Mutating a minibinder against bacterial thioredoxin

Target, bacterial thioredoxin: MSTVNVTDSSLEQVIQNNKLVLLDFWAPWCGPCRIIGPILEQLADELGSEVLVAKLNVDDNQLSAAKYRIQGIPTLKLFHNGKEVETFVGVQPLQTLKSAIKQYV

Starting binder: SYTEDEIRELKELGMVQYRFKRRLRRAKENNEEDTSELEEIIRELQRLYRRYMRKKLYEPAKDAGDFVKSAKRELKDYRRDYRNGKYAHNR

Structure prediction before any mutation:
Amino acid sequence: MSTVNVTDSSLEQVIQNNKLVLLDFWAPWCGPCRIIGPILEQLADELGSEVLVAKLNVDDNQLSAAKYRIQGIPTLKLFHNGKEVETFVGVQPLQTLKSAIKQYV
Amino acid sequence: SYTEDEIRELKELGMVQYRFKRRLRRAKENNEEDTSELEEIIRELQRLYRRYMRKKLYEPAKDAGDFVKSAKRELKDYRRDYRNGKYAHNR
Repeated sequence: MSTVNVTDSSLEQVIQNNKLVLLDFWAPWCGPCRIIGPILEQLADELGSEVLVAKLNVDDNQLSAAKYRIQGIPTLKLFHNGKEVETFVGVQPLQTLKSAIKQYV
Repeated sequence: SYTEDEIRELKELGMVQYRFKRRLRRAKENNEEDTSELEEIIRELQRLYRRYMRKKLYEPAKDAGDFVKSAKRELKDYRRDYRNGKYAHNR
């Protein structure tokens, strides 16, 4: 399974229609975001049947960035049954993300 | 691939870079003349660059340095646009 892009208009539908969503807030100018990108692709490859890995570009989707009070990027948020349950600020090791996801499968 | 130390330091860098972009957007939205906070954020990025060089964290250092160059150009462009009245109808 690959990562999916979401926008201000699609984000809430995606969160509500999927049991477990890992959402990456990122931007093209963000150097550290280039590190997390490959980690998220590997996560989607390994656990894509258990979690939807989504990405939201904060330059183009400022309403969502404001709604979720993003203070830095990359920021990852985990949603379970439509409810925000975890926040990870900065680059995260793959195993950290896998362990968090497995708590909700 | 990045080391554990580089990953840790990149967290702070990403937060400061985001603060600069958000602060610049707010300046444009409010037609702000005072850009001292943007200058301070650039100085913070320069301090991160120097720290990364001391720690031999060259990928984060390159990232920080490239961002400083871009941020200085954006600040220069904002100051010119402010003088020319581009945002005068805001706030």

All structures and mutational effects described here come from computational prediction, not measurement.

1. K21M+F67L is predicted to impair binding severely. In the starting binder, Lys21 on helix 1 and Phe67 on helix 3 both rest against the target's loop residue Trp29. The mutant cannot be placed reliably on the target, so its contacts are unknown and neither mutation can be singled out.

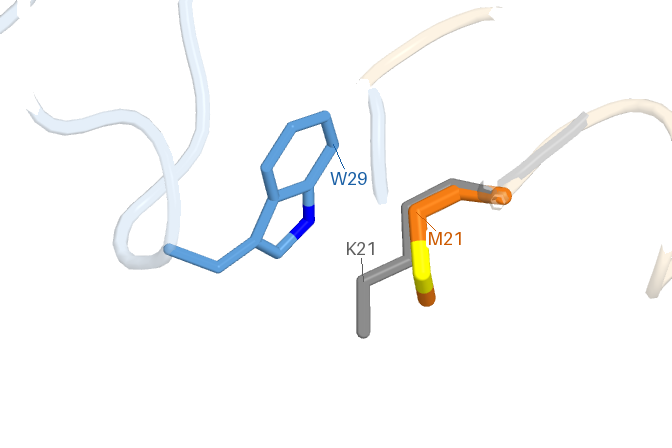
K21M beside target Trp29, overlaid on the earlier design's pose, with the old side chain gray, the new one orange and the target blue. Here and below, any dashes link polar atoms that lie close in one sampled model; the text follows the consensus of the predictions, so the two can differ.

2. I7L is predicted to improve binding greatly. On binder helix 1, Ile7 touches target Val91, whereas Leu7 reaches both Val91 and Pro93. The two side chains are equal in size and both hydrophobic, so moving the branch point away from the backbone probably gives a closer fit to this nonpolar loop. I7L is carried forward.

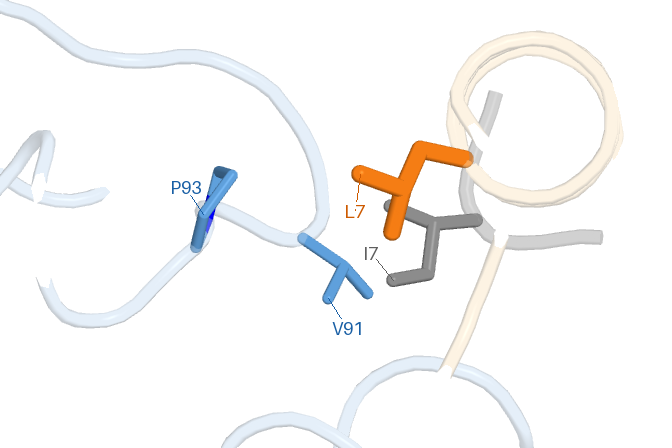
I7L with target Val91 and Pro93.

3. Y2L+K21V is predicted to be tolerated, with no gain over the best design so far. The binder's loop residue Tyr2 lies against target Ile35, while Leu2 only grazes Ile35 and Val91. Binder Val21 preserves the contact with target Trp29, suggesting that it needs no positive charge, and binder Arg25 gains a salt bridge to target Asp59. Neither mutation is kept.

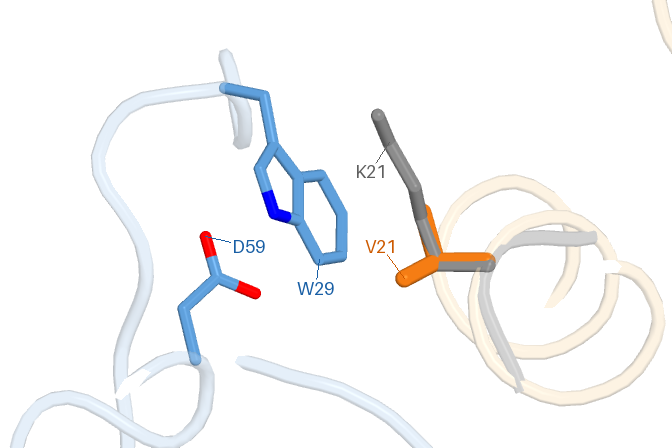
K21V with target Trp29 and Asp59.

4. Y2W+L10W+R25S is predicted to be highly damaging. Binder Trp2 adds target Val91 to its Ile35 contact, and Trp10 meets target Pro32 and Ile35 as Leu10 does. Ser25, however, lacks arginine's hydrogen bond to target Gln62, and binder Lys11 and Leu13 lose touch with target Gly90 and Pro32, respectively. The bulky rings may displace helix 1, although their effect cannot be separated from the serine's.

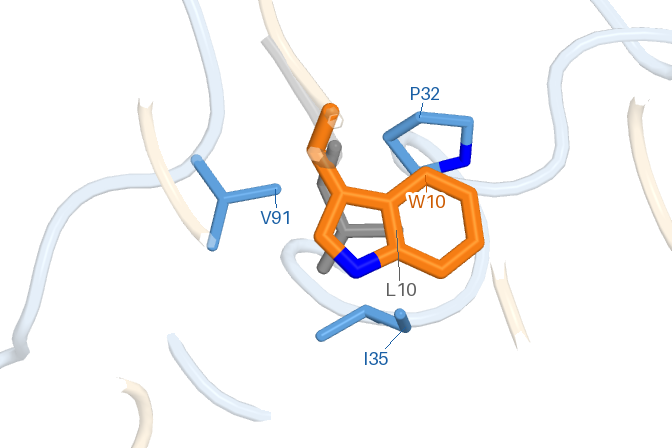
L10W with target Pro32, Ile35 and Val91.

5. L7Y+F67L is predicted to impair binding sharply. Binder Tyr7 retains leucine's partners and adds target Gln92, while Leu67 keeps little of phenylalanine's contact with target Trp29. New polar links, from binder Gln17 to the target's Trp29 backbone and from binder Arg25 to target Asp59, do not compensate. F67L also appears in design 1, which hints that this ring matters without isolating it.

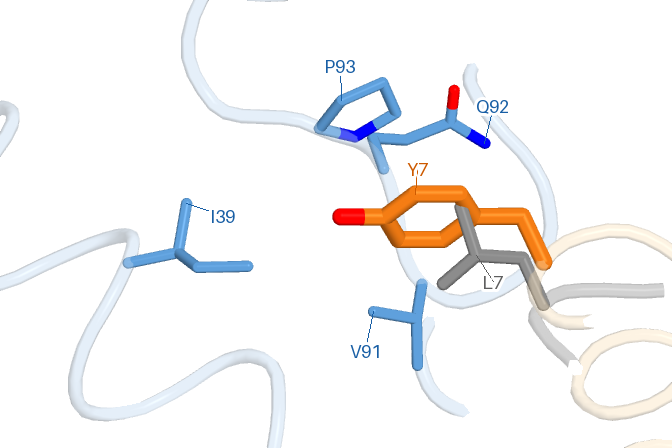
L7Y with target Val91, Gln92 and Pro93.

6. For Y2E+Y18K+R22M, the prediction is severely impaired binding. Before mutation, binder Tyr2 touches target Ile35, and binder Arg22 skims target Ile70 and Gln71. Tyr18, on helix 1, nestles among target Trp29 and the loop from Ile70 to Ile73, hydrogen-bonding to the Ile70 backbone. Replacing that ring with a flexible, charged chain is a plausible cause, but the mutant has no dependable bound structure to inspect.

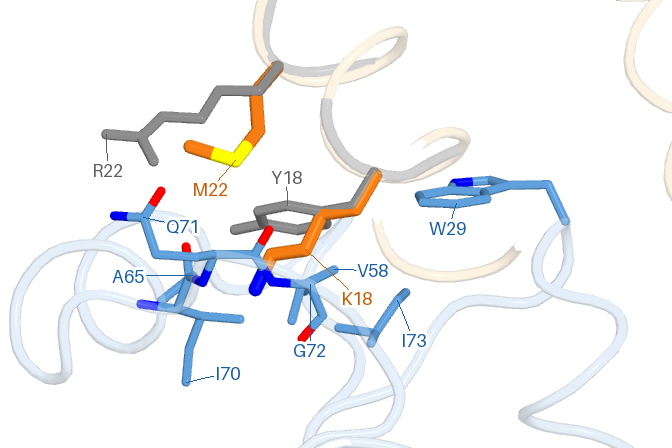
Y18K+R22M overlaid on the earlier design's pose, with target Trp29 and Ile70 to Ile73.

7. R25K+D63A leaves predicted binding essentially unchanged. Binder Lys25 reproduces arginine's packing and hydrogen bond with target Gln62. On helix 3, Asp63 sits against target Gly31, whereas Ala63 merely brushes Gly31 and Arg34, so the carboxylate seems dispensable. Binder Met15 also gains contact with target Gln71, and binder Gln17 a hydrogen bond to the target's Trp29 backbone. The pair is not retained.

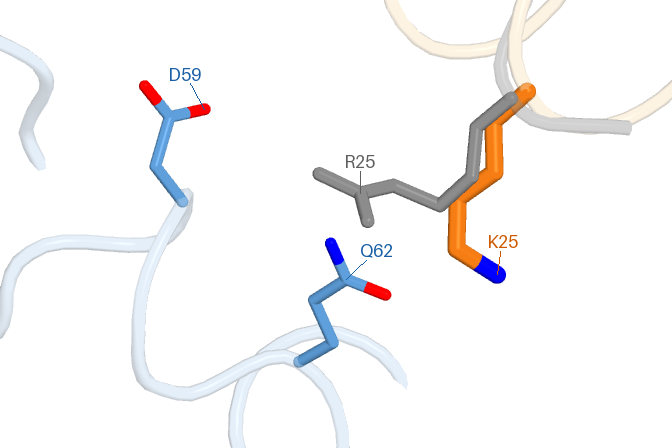
R25K with target Asp59 and Gln62.

8. Y18F is predicted to be neutral. Binder Phe18 loses the hydrogen bond to the target's Ile70 backbone but still fits against Trp29 and Ile70 to Ile73. Because only a hydroxyl is removed, this comparison suggests that the ring supplies most of the position's contribution. Tyr18 stays.

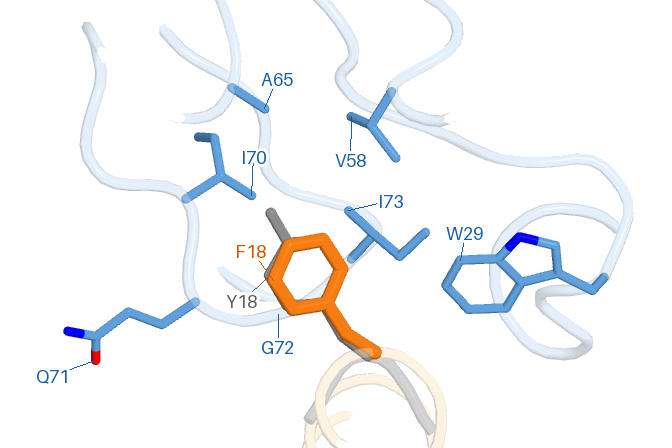
Y18F with target Trp29 and Ile70 to Ile73.

9. L7M+K11M is predicted to impair binding. Both helix 1 positions keep their target partners: Val91 and Pro93 for Met7, and Val89 and Gly90 for Met11. The contacts therefore do not explain the loss, though flexible methionine may cost more to hold in place than leucine.

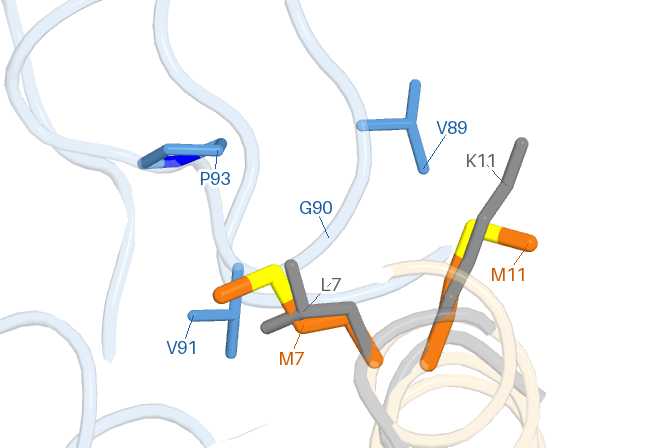
L7M+K11M with target Val89, Gly90, Val91 and Pro93.

10. L7M+Q17I+Y18H is predicted to be very damaging. It alters binder Leu7, next to target Val91 and Pro93, together with binder Gln17 and Tyr18, which both touch target Trp29. No trustworthy binding geometry emerges. The smaller, more polar histidine may fill tyrosine's site poorly, but any of the mutations could contribute.

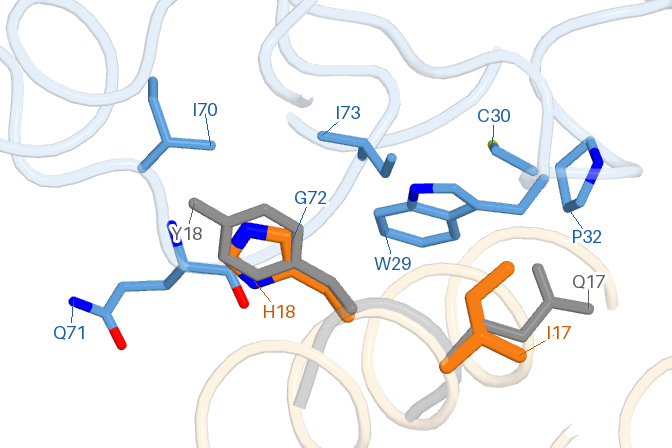
Q17I+Y18H with target Trp29, Cys30, Pro32 and Ile70 to Ile73.

11. Y49F+E59L+D63F is predicted to be advantageous. On binder helix 3, Leu59 reaches target Ile35, where Glu59 has no lasting contact, and Phe63 extends aspartate's contact with target Gly31 to Pro32 and Ile35. Position 49, on helix 2, makes no stable contact in either form. Exchanging acids for hydrophobic side chains probably suits this nonpolar patch, though the credit cannot be divided. All three mutations join I7L in the best design so far.

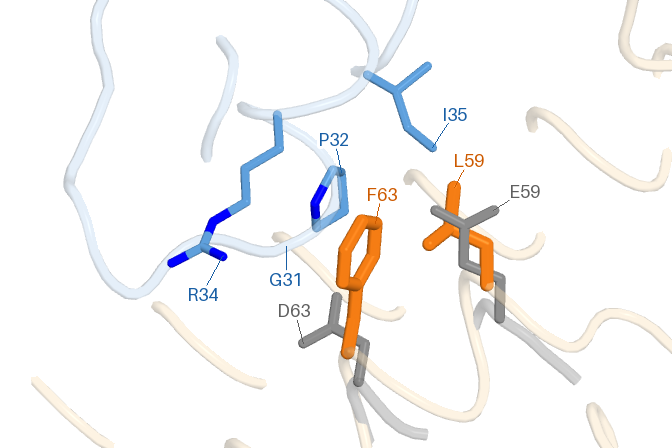
E59L+D63F with target Gly31, Pro32, Arg34 and Ile35.

12. With L7F+Q17M+K21Q, binding is predicted to be greatly impaired. Binder Phe7 adds target Gln92 to leucine's contacts, as Tyr7 does in design 5. Binder Met17 and Gln21 still meet target Trp29, but Met17 cannot make the hydrogen bond that Gln17 now forms with the target's Gly31 backbone. Binder Phe63 loses target Gly31 and Pro32, while binder Phe49 picks up both, along with Ile35. The interface appears to shift, perhaps because a ring is too bulky at position 7.

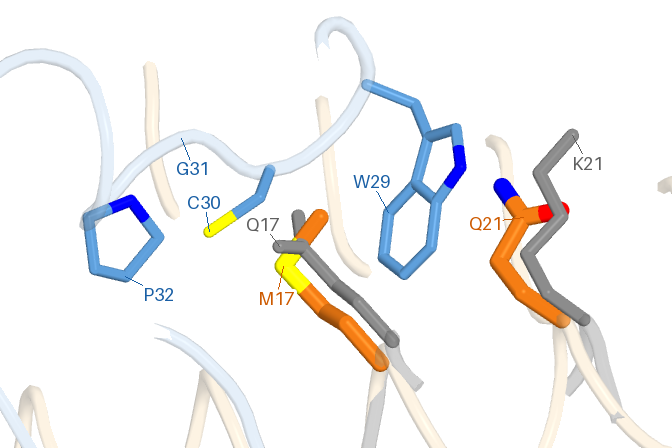
Q17M+K21Q with target Trp29 to Pro32.

13. K21V+R25L is predicted to be damaging. Binder Val21 keeps lysine's contact with target Trp29. Binder Leu25 gives up arginine's salt bridge to target Asp59 and hydrogen bond to Gln62, which it now scarcely reaches. Since K21V is tolerated in design 3, placing leucine by these polar residues is the likelier cause, although the backgrounds differ.

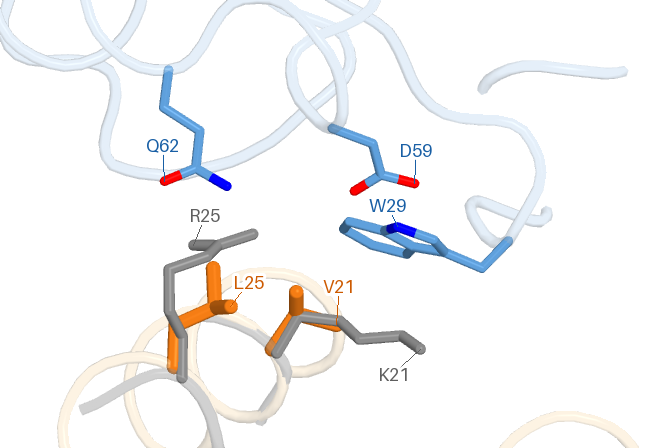
K21V+R25L with target Trp29, Asp59 and Gln62.

14. K21H+F63E is predicted to impair binding. Binder His21, like lysine, lies against target Trp29. Binder Glu63 keeps target Gly31 and forms a salt bridge with Arg34, but leaves Pro32 and Ile35. A surface ion pair may be a poor trade for that hydrophobic packing, though histidine could share the blame.

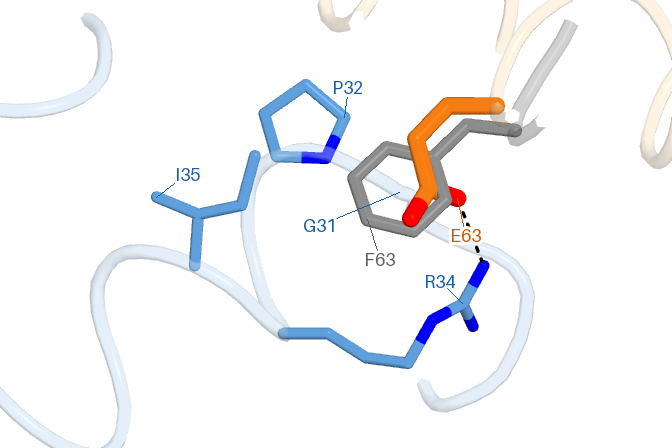
F63E with target Gly31, Pro32, Arg34 and Ile35.

15. Q17E+Y18F is predicted to be tolerated without benefit. Binder Glu17, similar in shape to glutamine, preserves both the contact with target Trp29 and the hydrogen bond to the Gly31 backbone. Binder Phe18 keeps most of tyrosine's packing but loses target Val58 and the Ile70 hydrogen bond, while binder Arg22 gains one to target Gln71. Neither mutation is adopted.

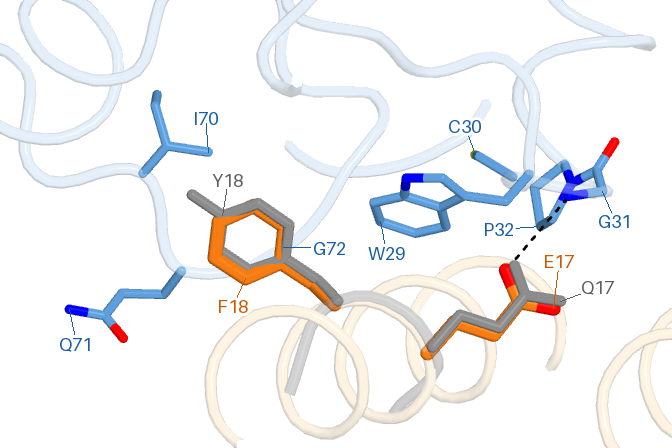
Q17E+Y18F with target Trp29 to Pro32 and Ile70 to Gly72.

16. R25G+F67Y makes little difference to predicted binding. Binder Gly25 forfeits arginine's links to target Asp59 and Gln62. Binder Tyr67 keeps the ring against target Trp29, adding contact with Cys30 and a hydrogen bond to the Gly31 backbone. Meanwhile, binder Leu10, Lys11 and Leu13 lose target Ile35, Gly90 and Pro32, respectively. Gains and losses may cancel, and the best design so far stands.

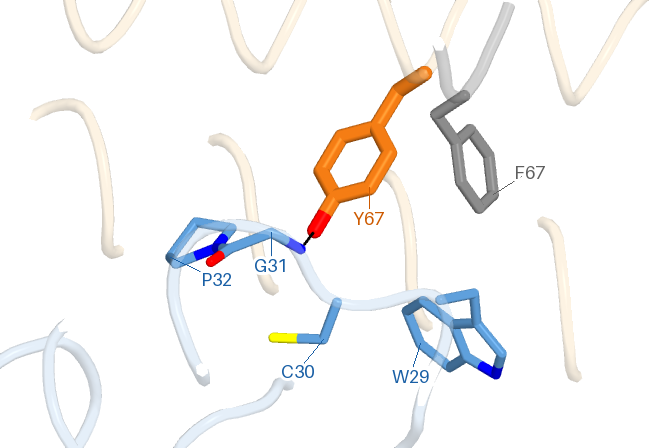
F67Y with target Trp29 to Pro32.

17. N31D+P60F is predicted to improve binding. Binder loop position 31 has no persistent target contact before or after, and Phe60 only grazes target Ile35, which Pro60 does not steadily touch. These contacts explain little. Proline interrupts helical hydrogen bonding, so its removal may steady helix 3, but neither mutation is tested alone. Both are kept.

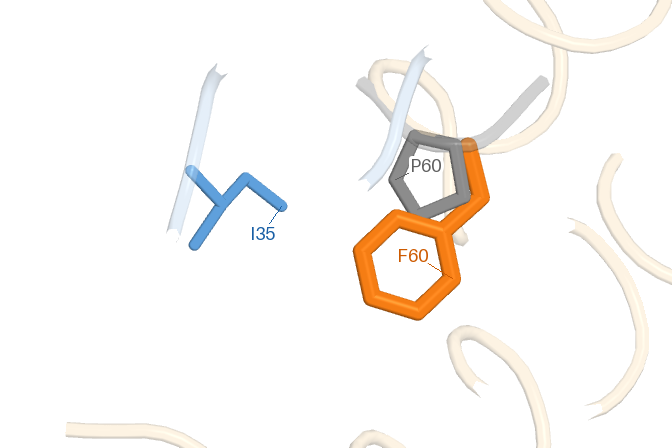
P60F with target Ile35.

The best design overall is design 17, which carries I7L+N31D+Y49F+E59L+P60F+D63F. It has a confidently modelled interface and is predicted to bind far better than the starting binder.

Final binder: SYTEDELRELKELGMVQYRFKRRLRRAKENDEEDTSELEEIIRELQRLFRRYMRKKLYLFAKFAGDFVKSAKRELKDYRRDYRNGKYAHNR

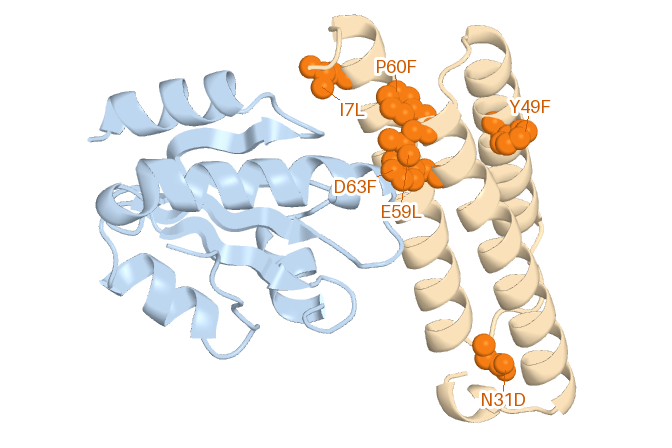
The final complex, with the target pale blue, the binder pale orange and side chains that differ from the start as orange spheres.

Against this thioredoxin, the predictions favor closely fitted hydrophobic side chains. Binder position 7 does best with leucine against target Val91 and Pro93, while binder Leu10 and Leu13 cover the surface around target Pro32. Positions 18 and 67 suit tyrosine or phenylalanine beside target Trp29, with position 18 also covering the target's Ile70 to Ile73 loop. On helix 3, phenylalanine at 63 is favored by target Gly31 and Ile35, in company with binder Leu59 and Phe60.

Among polar positions, 17 accepts glutamine or glutamate at the target's Gly31 backbone, and 25 accepts arginine or lysine at target Gln62, though glycine is tolerated there alongside F67Y. The predictions argue against aromatic rings or methionine at 7, tryptophan at 10, lysine or histidine at 18, an acid at 63 and leucine at 67, with the caution that each is judged together with other mutations.